Scientist: The target is the chemotaxis protein CheX from Cereibacter changlensis: MTGANILSLPLRLDHEGTRIVQEALRGLRGKALRVDAGKTTFLGALGLQVLLAAAEQWRSEGQGFAVTPCSPAFADDLLRLGAELSDLNEDQP

The starting nanobody, numbered sequentially along its chain, is: QVQLQESGGGLVQAGGSLRLSCAASGSISSAKYAGWYRQAPGKQREFVAISYGDVTAYAGSVKGRFTISRDNAKNTVYLQMNSLEPEDTAVYYCNVKKGDTKYWGQGTQVTVSA

Predicted structure:
Amino acid sequence: MTGANILSLPLRLDHEGTRIVQEALRGLRGKALRVDAGKTTFLGALGLQVLLAAAEQWRSEGQGFAVTPCSPAFADDLLRLGAELSDLNEDQP
Amino acid sequence: QVQLQESGGGLVQAGGSLRLSCAASGSISSAKYAGWYRQAPGKQREFVAISYGDVTAYAGSVKGRFTISRDNAKNTVYLQMNSLEPEDTAVYYCNVKKGDTKYWGQGTQVTVSA
Repeated sequence: MTGANILSLPLRLDHEGTRIVQEALRGLRGKALRVDAGKTTFLGALGLQVLLAAAEQWRSEGQGFAVTPCSPAFADDLLRLGAELSDLNEDQP
Repeated sequence: QVQLQESGGGLVQAGGSLRLSCAASGSISSAKYAGWYRQAPGKQREFVAISYGDVTAYAGSVKGRFTISRDNAKNTVYLQMNSLEPEDTAVYYCNVKKGDTKYWGQGTQVTVSA
């Protein structure tokens, strides 16, 4: 993904962290995006919903979207919330 | 109500560094959003970096070379630019968002010679 923008998630995707990320995502539309969750230590349900919606939005615009790297805590929280990384990084075909 | 003034641009050889400053005329401590954009001749203005709370984003072409930061006590947003390339040549604009209003500076020229 040459030329992709890179968004570094906050340490905590709690209510406040999610609100900030949602606003940042609005400003980053129109170009492929790599979301770096390597430092994130907590993923809340609303945060997951915002990321899932963003993945769908980028896909609907024909733009690449990937969450990588992921911290162990982020991955554990995905599983706790009943999701998989492939839900965020879904292949189109 | 907020006026922004960029500085720190100039001519630099490839591989060099510059630090851009964006001084605000009023307090920006309540303004969580700050950003840098650039426009090269004949091109559309493009995203470079944003800082929104403890969230950051960068254009892929500058990630690892450029760093956005801010000093609320000095009402200043910075862009540290390392390992500059001729393709970084552009007018650099800062912005902040206070409330629902985005404020823009007038820009500072950065020229990177081979």

Colleague: Every structure and outcome here comes from a prediction, not from a measurement.

Scientist: Take G53I/A57V/Y58F, in the binder's CDR2. G53 has no lasting contact, A57 rests against the target's L7 and L28, and Y58 makes a backbone hydrogen bond with its I6. Is this variant predicted to strengthen or weaken binding?

Colleague: Predicted to weaken it greatly, with no reliable pose. Valine may crowd the two leucines, or the loop may need its glycine, but the substitutions can't be separated. The starting sequence remains the working design.

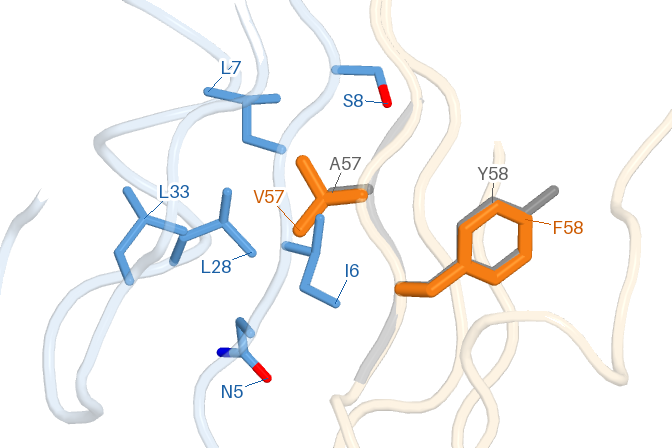
A57V/Y58F laid onto the earlier pose near the target's I6, L7 and L28, with old side chains gray, new ones orange and target residues blue. In every panel, a dashed line is a polar contact in that particular model; the text follows the consensus of the predictions, so the two can differ.

Scientist: The binder's D54 grazes the target's P10 and L11, and K97 in CDR3 forms a salt bridge with its E23. Is D54E/K97R predicted to bind more strongly?

Colleague: No, it appears to bind far more weakly, has no dependable placement and is dropped. Both substitutions preserve charge, so side-chain length or shape may matter at one or both sites.

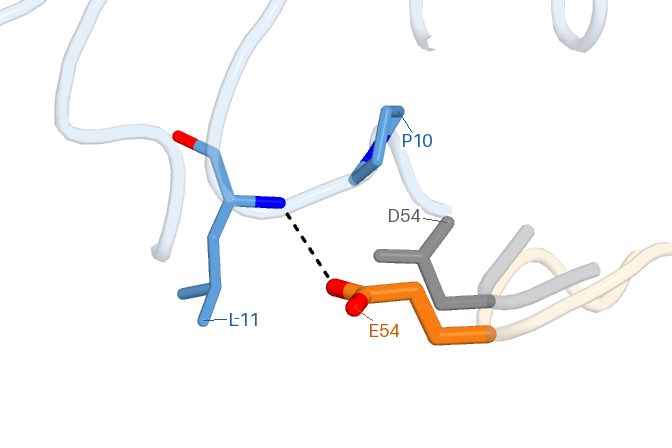
D54E beside the target's P10 and L11.

Scientist: The binder's Y52 lies against I20, E23 and A24 on a target helix. What consequence does Y52D/D54G have, changing that ring and the lightly touching D54?

Colleague: Predicted binding becomes weaker and the pose is uncertain, so the working design stands. Aspartate offers little nonpolar surface and could be repelled by the target's E23, though the added glycine might also loosen the loop.

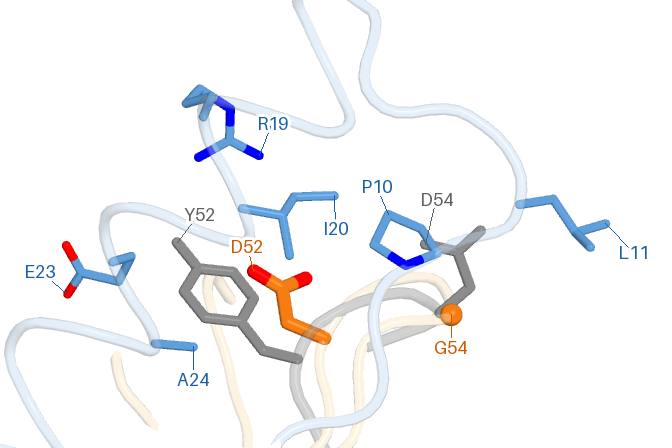
Y52D/D54G with the target's P10, L11, I20, E23 and A24.

Scientist: The binder's V55 nestles against the target's L7, P10 and I20, while Y58 bonds to its I6 backbone. Should V55T/Y58V be considered a gain-of-binding variant?

Colleague: No, it is predicted to lose much of its binding, and is set aside without a credible pose. Threonine resembles valine in shape but brings a hydroxyl into a nonpolar patch. Losing the ring at 58 could matter too.

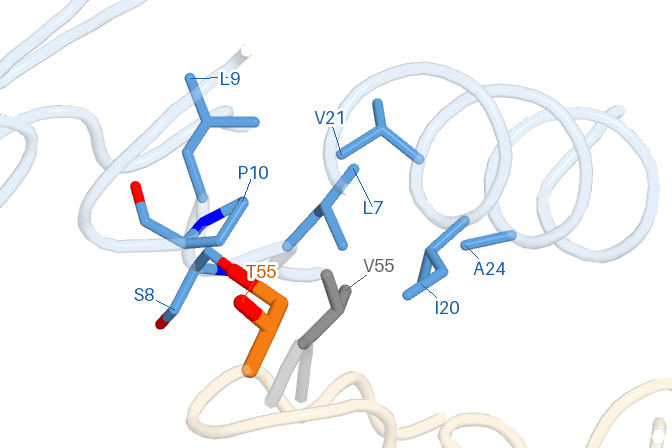
V55T among the target's L7, P10 and I20.

Scientist: Estimate whether K97R alone, at the salt bridge to the target's E23, improves, impairs or maintains binding.

Colleague: It likely impairs predicted binding severely, leaving no trustworthy pose, so lysine stays. Arginine's broad, flat tip may not fit where lysine's small amine does. This substitution could account for the D54E/K97R result by itself.

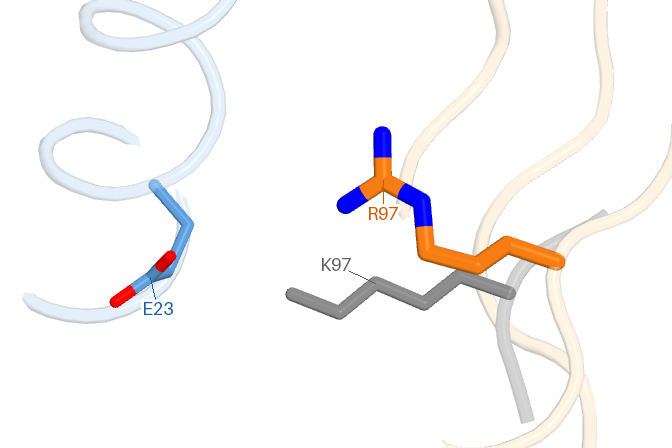
K97R next to the target's E23.

Scientist: Y52N/G53N/D54T replaces the binder's ring on the target helix, the glycine without steady contacts and the aspartate skimming the target's P10 and L11. Is it predicted to strengthen or weaken binding?

Colleague: Predicted to weaken it sharply, with no settled pose, and it isn't kept. Asparagine probably covers the helix poorly, but changing three consecutive residues could also reshape the loop.

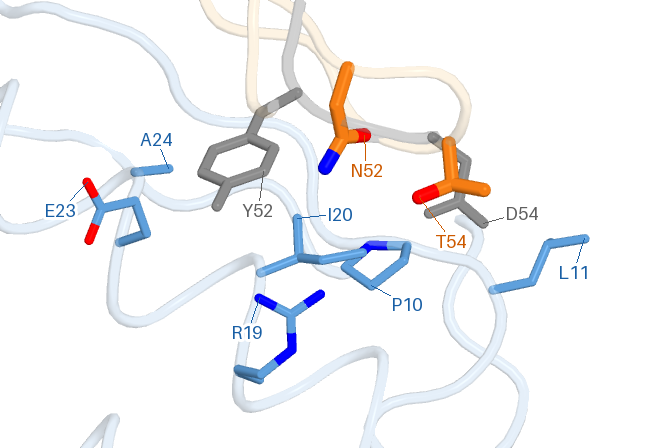
Y52N/D54T laid onto the earlier pose near the target's P10, L11, I20 and E23.

Scientist: Is Y52S/Y58R predicted to bind more strongly? It replaces both the tyrosine covering the target's I20, E23 and A24 and the one bonded to its I6.

Colleague: No, it appears to bind more weakly, so we keep both tyrosines. R58 retains the backbone bond, but S52 reaches only the target's A24, and the binder's K32 loses a salt bridge to the target's E16. Reduced coverage of the helix is one plausible cause.

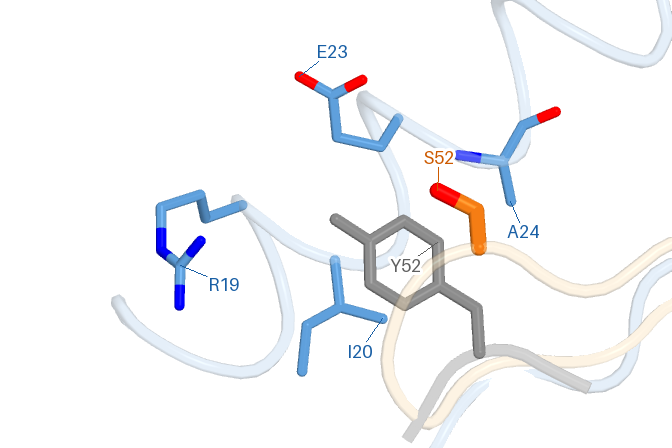
Y52S facing the target's I20, E23 and A24.

Scientist: What consequence does Y52E/V55F/A57G have? Those binder residues touch the target helix, its L7/P10/I20 patch and its L7/L28 pair, respectively.

Colleague: Modelled binding becomes far weaker, with no convincing pose, and the working design is unchanged. Glutamate may repel the target's E23, phenylalanine may overfill the patch, and glycine removes a methyl from between the leucines. Any could contribute.

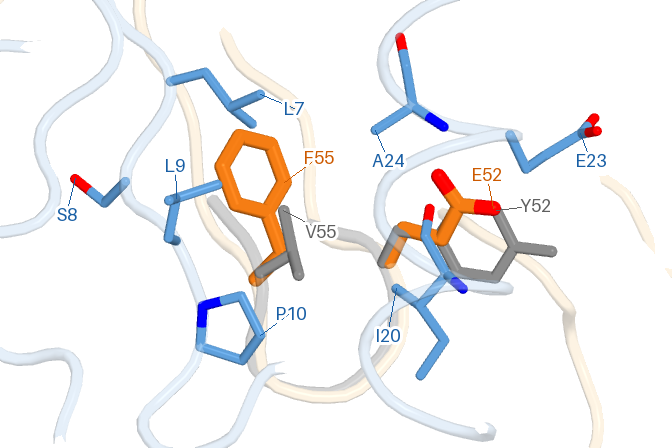
V55F/Y52E laid onto the earlier pose near the target's L7, P10, I20 and E23.

Scientist: Should Y33K/Y52M/D54E be considered a gain-of-binding variant? The binder's Y33, in CDR1, has no stable contact, Y52 covers the target helix, and D54 brushes its P10 and L11.

Colleague: Yes, it gains predicted binding and becomes the working design. K33 just reaches the target's G27, M52 sits against its E23 and A24, and E54 now rests on its P10. The binder's K32 loses its salt bridge to the target's E16, so that pairing seems dispensable. Flexible methionine and longer glutamate may fit better, but no single substitution can be credited.

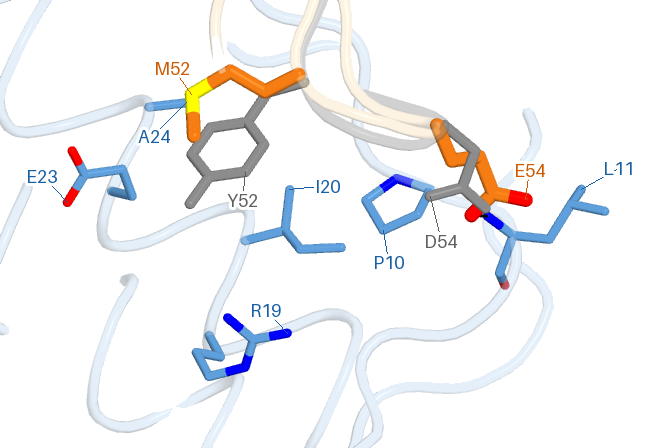
Y52M/D54E with the target's P10, L11, E23 and A24.

Scientist: The binder's A34, in CDR1, has no regular contact with the target. Estimate whether A34L improves, impairs or maintains binding.

Colleague: It likely improves predicted binding, and joins the working design. L34 makes no steady contact either, but the binder's K32 no longer sits near the target's like-charged R19. Leucine may fill space within the nanobody and reposition CDR1, easing that repulsion.

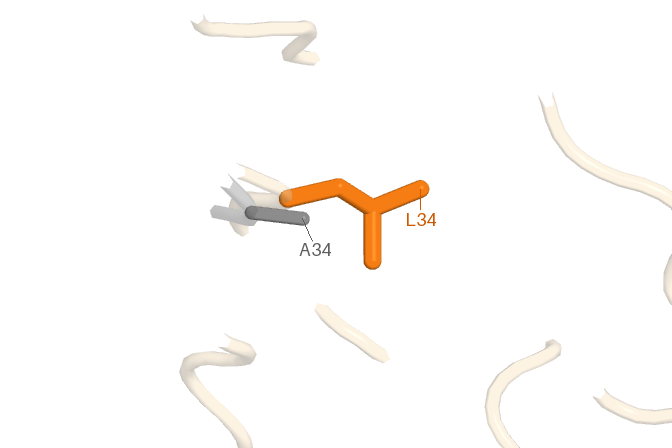
A34L, with no target residue close enough to draw.

Scientist: The binder's M52 touches the target's E23 and A24. Is M52L predicted to strengthen or weaken binding?

Colleague: Predicted to weaken it greatly, so methionine stays. Leucine keeps both contacts and adds the target's I20, but the pose shifts. Its branched side chain may be unable to settle against the helix without displacing the binder.

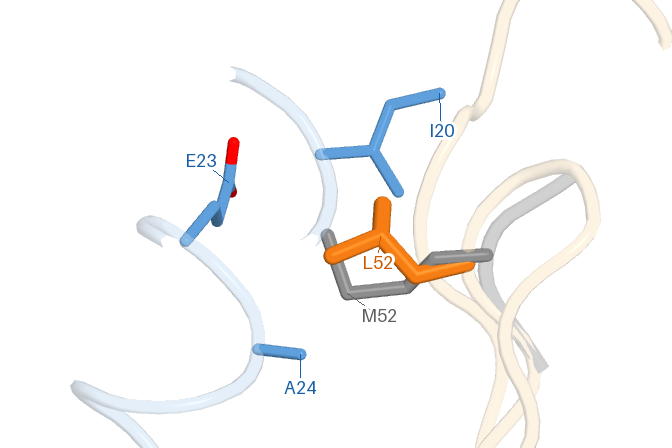
M52L against the target's I20, E23 and A24.

Scientist: In the working design, I50 only grazes the target's A24, and V55 meets its P10 and I20. Is I50Y/V55L predicted to bind more strongly?

Colleague: No, it appears to bind far more weakly, lacks a reliable pose and is discarded. Both side chains grow, so crowding is plausible at either site.

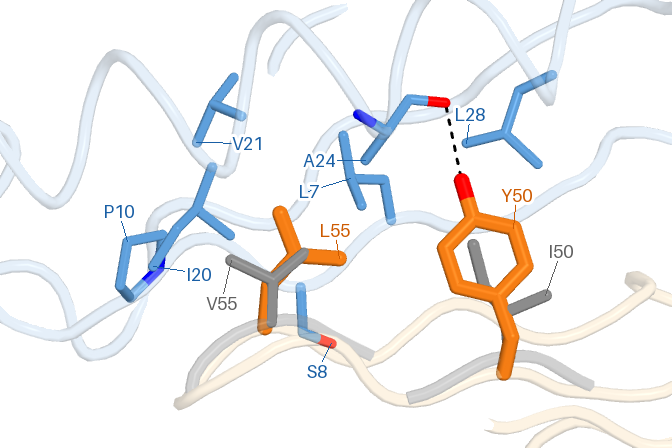
V55L/I50Y near the target's P10, I20, A24 and L28.

Scientist: What consequence does M52I have, at the methionine lying on the target's E23 and A24?

Colleague: Predicted binding becomes much weaker, and methionine is retained. Like leucine, isoleucine touches the target's I20 as well as E23 and A24, so wider contact is no guarantee of a better design. Both results suggest that branched aliphatic side chains fit here less well than a flexible, unbranched one.

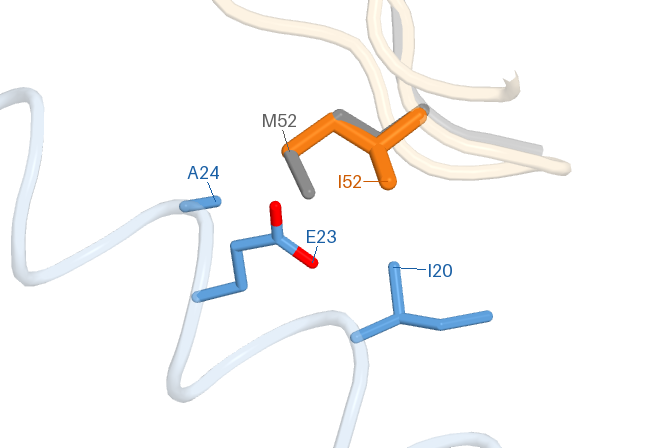
M52I against the target's I20, E23 and A24.

Scientist: The binder's Y58 hydrogen-bonds to the target's I6 through the backbone. Should Y58M be considered a gain-of-binding variant?

Colleague: No, it suffers a large predicted loss, and tyrosine stays. The backbone bond survives, so the contacts don't explain this. Tyrosine may help hold the binder's own strand in shape.

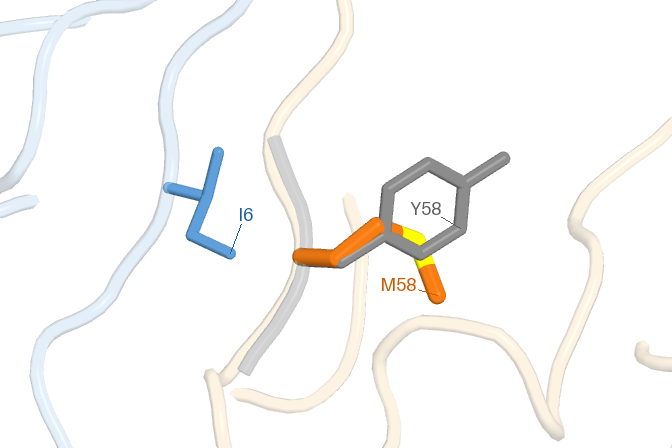
Y58M beside the target's I6.

Scientist: The working design's E54 rests on the target's P10 and hydrogen-bonds to its L11 backbone. Y58 pairs with its I6, and A59 skims its A4 and N5. Estimate whether E54L/Y58Q/A59G improves, impairs or maintains binding.

Colleague: It likely impairs predicted binding heavily, has no clear pose and isn't adopted. Leucine's side chain cannot hydrogen-bond, and glycine may loosen the strand. Replacing Y58 could also suffice, given Y58M.

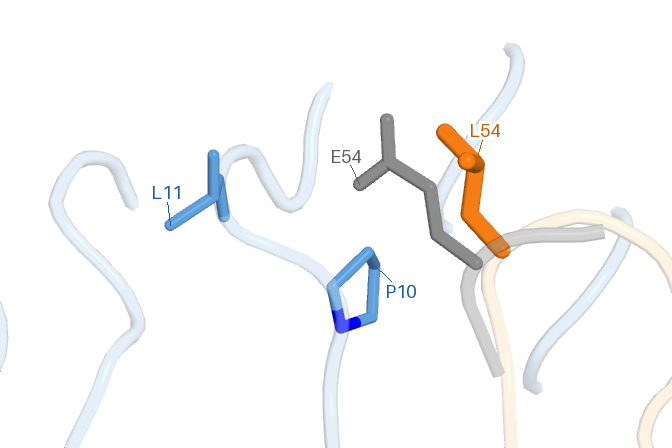
E54L beside the target's P10 and L11.

Scientist: Neither K98 nor K102 in the binder's CDR3 makes a lasting target contact. Is K98I/K102D predicted to strengthen or weaken binding?

Colleague: Predicted to strengthen it, and both substitutions enter the working design. Neither new residue makes a steady contact, so the cause is unclear. Reducing the loop's positive charge might stabilize it around K97.

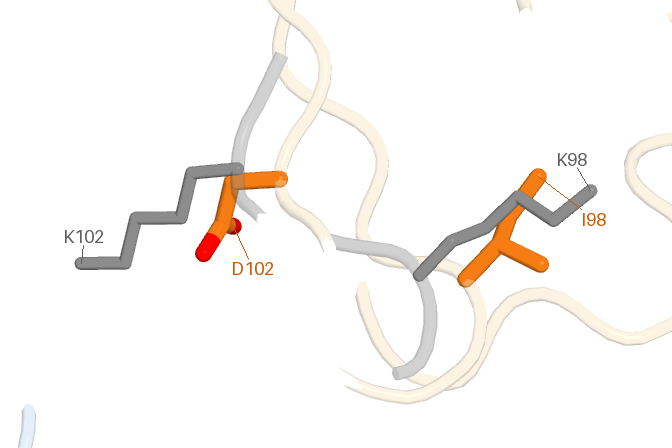
K98I/K102D, with no target residue close enough to draw.

Scientist: The binder's M52 lies on the target's E23 and A24, T56 makes a backbone hydrogen bond with its S8, and A57 meets its L7 and L28. Is M52Y/T56I/A57L predicted to bind more strongly?

Colleague: No, it appears to bind far more weakly, with no dependable pose, so the working design stands. Tyrosine was accommodated at 52 in the starting design, which casts suspicion on the other two. Leucine may be too large at 57, though that is never tested alone.

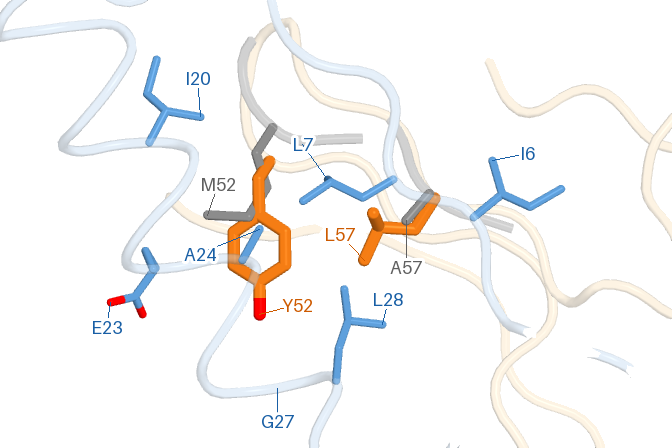
A57L/M52Y near the target's L7, E23, A24 and L28.

Scientist: Which design comes out best overall?

Colleague: The one carrying Y33K/A34L/Y52M/D54E/K98I/K102D, which has a confidently modelled interface and is predicted to bind far better than the start: QVQLQESGGGLVQAGGSLRLSCAASGSISSAKKLGWYRQAPGKQREFVAISMGEVTAYAGSVKGRFTISRDNAKNTVYLQMNSLEPEDTAVYYCNVKIGDTDYWGQGTQVTVSA

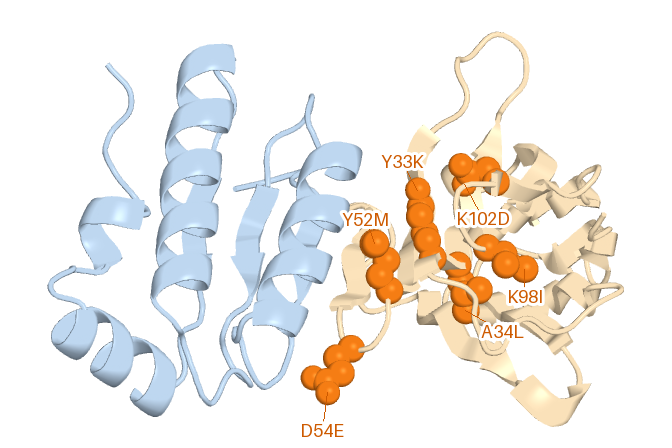
The final complex, with the target pale blue, the binder pale orange and side chains that differ from the start as orange spheres.

Scientist: What does this target want from a binder?

Colleague: The predictions favor backbone pairing of the binder's T56, Y58 and G60 with the target's S8, I6 and A4. Beside that strand, compact nonpolar V55 meets the target's P10 and I20, and A57 meets its L7 and L28. From the framework, F47 covers the target's N5 and L28, and K63 lies along its I6.

On the target helix, they favor flexible methionine at binder position 52 and lysine at 97 to pair with E23. Glutamate at 54 suits the target's P10 and L11 backbone, and tyrosine is preferred at 58. Away from direct contact, L34 and the I98/D102 pair help.

They argue against leucine or isoleucine at 52, arginine at 97 and methionine at 58, each tested alone. Small polar or acidic residues at 52, and extra bulk at 50, 55 or 57, also look unfavorable, though that evidence comes only from combined substitutions.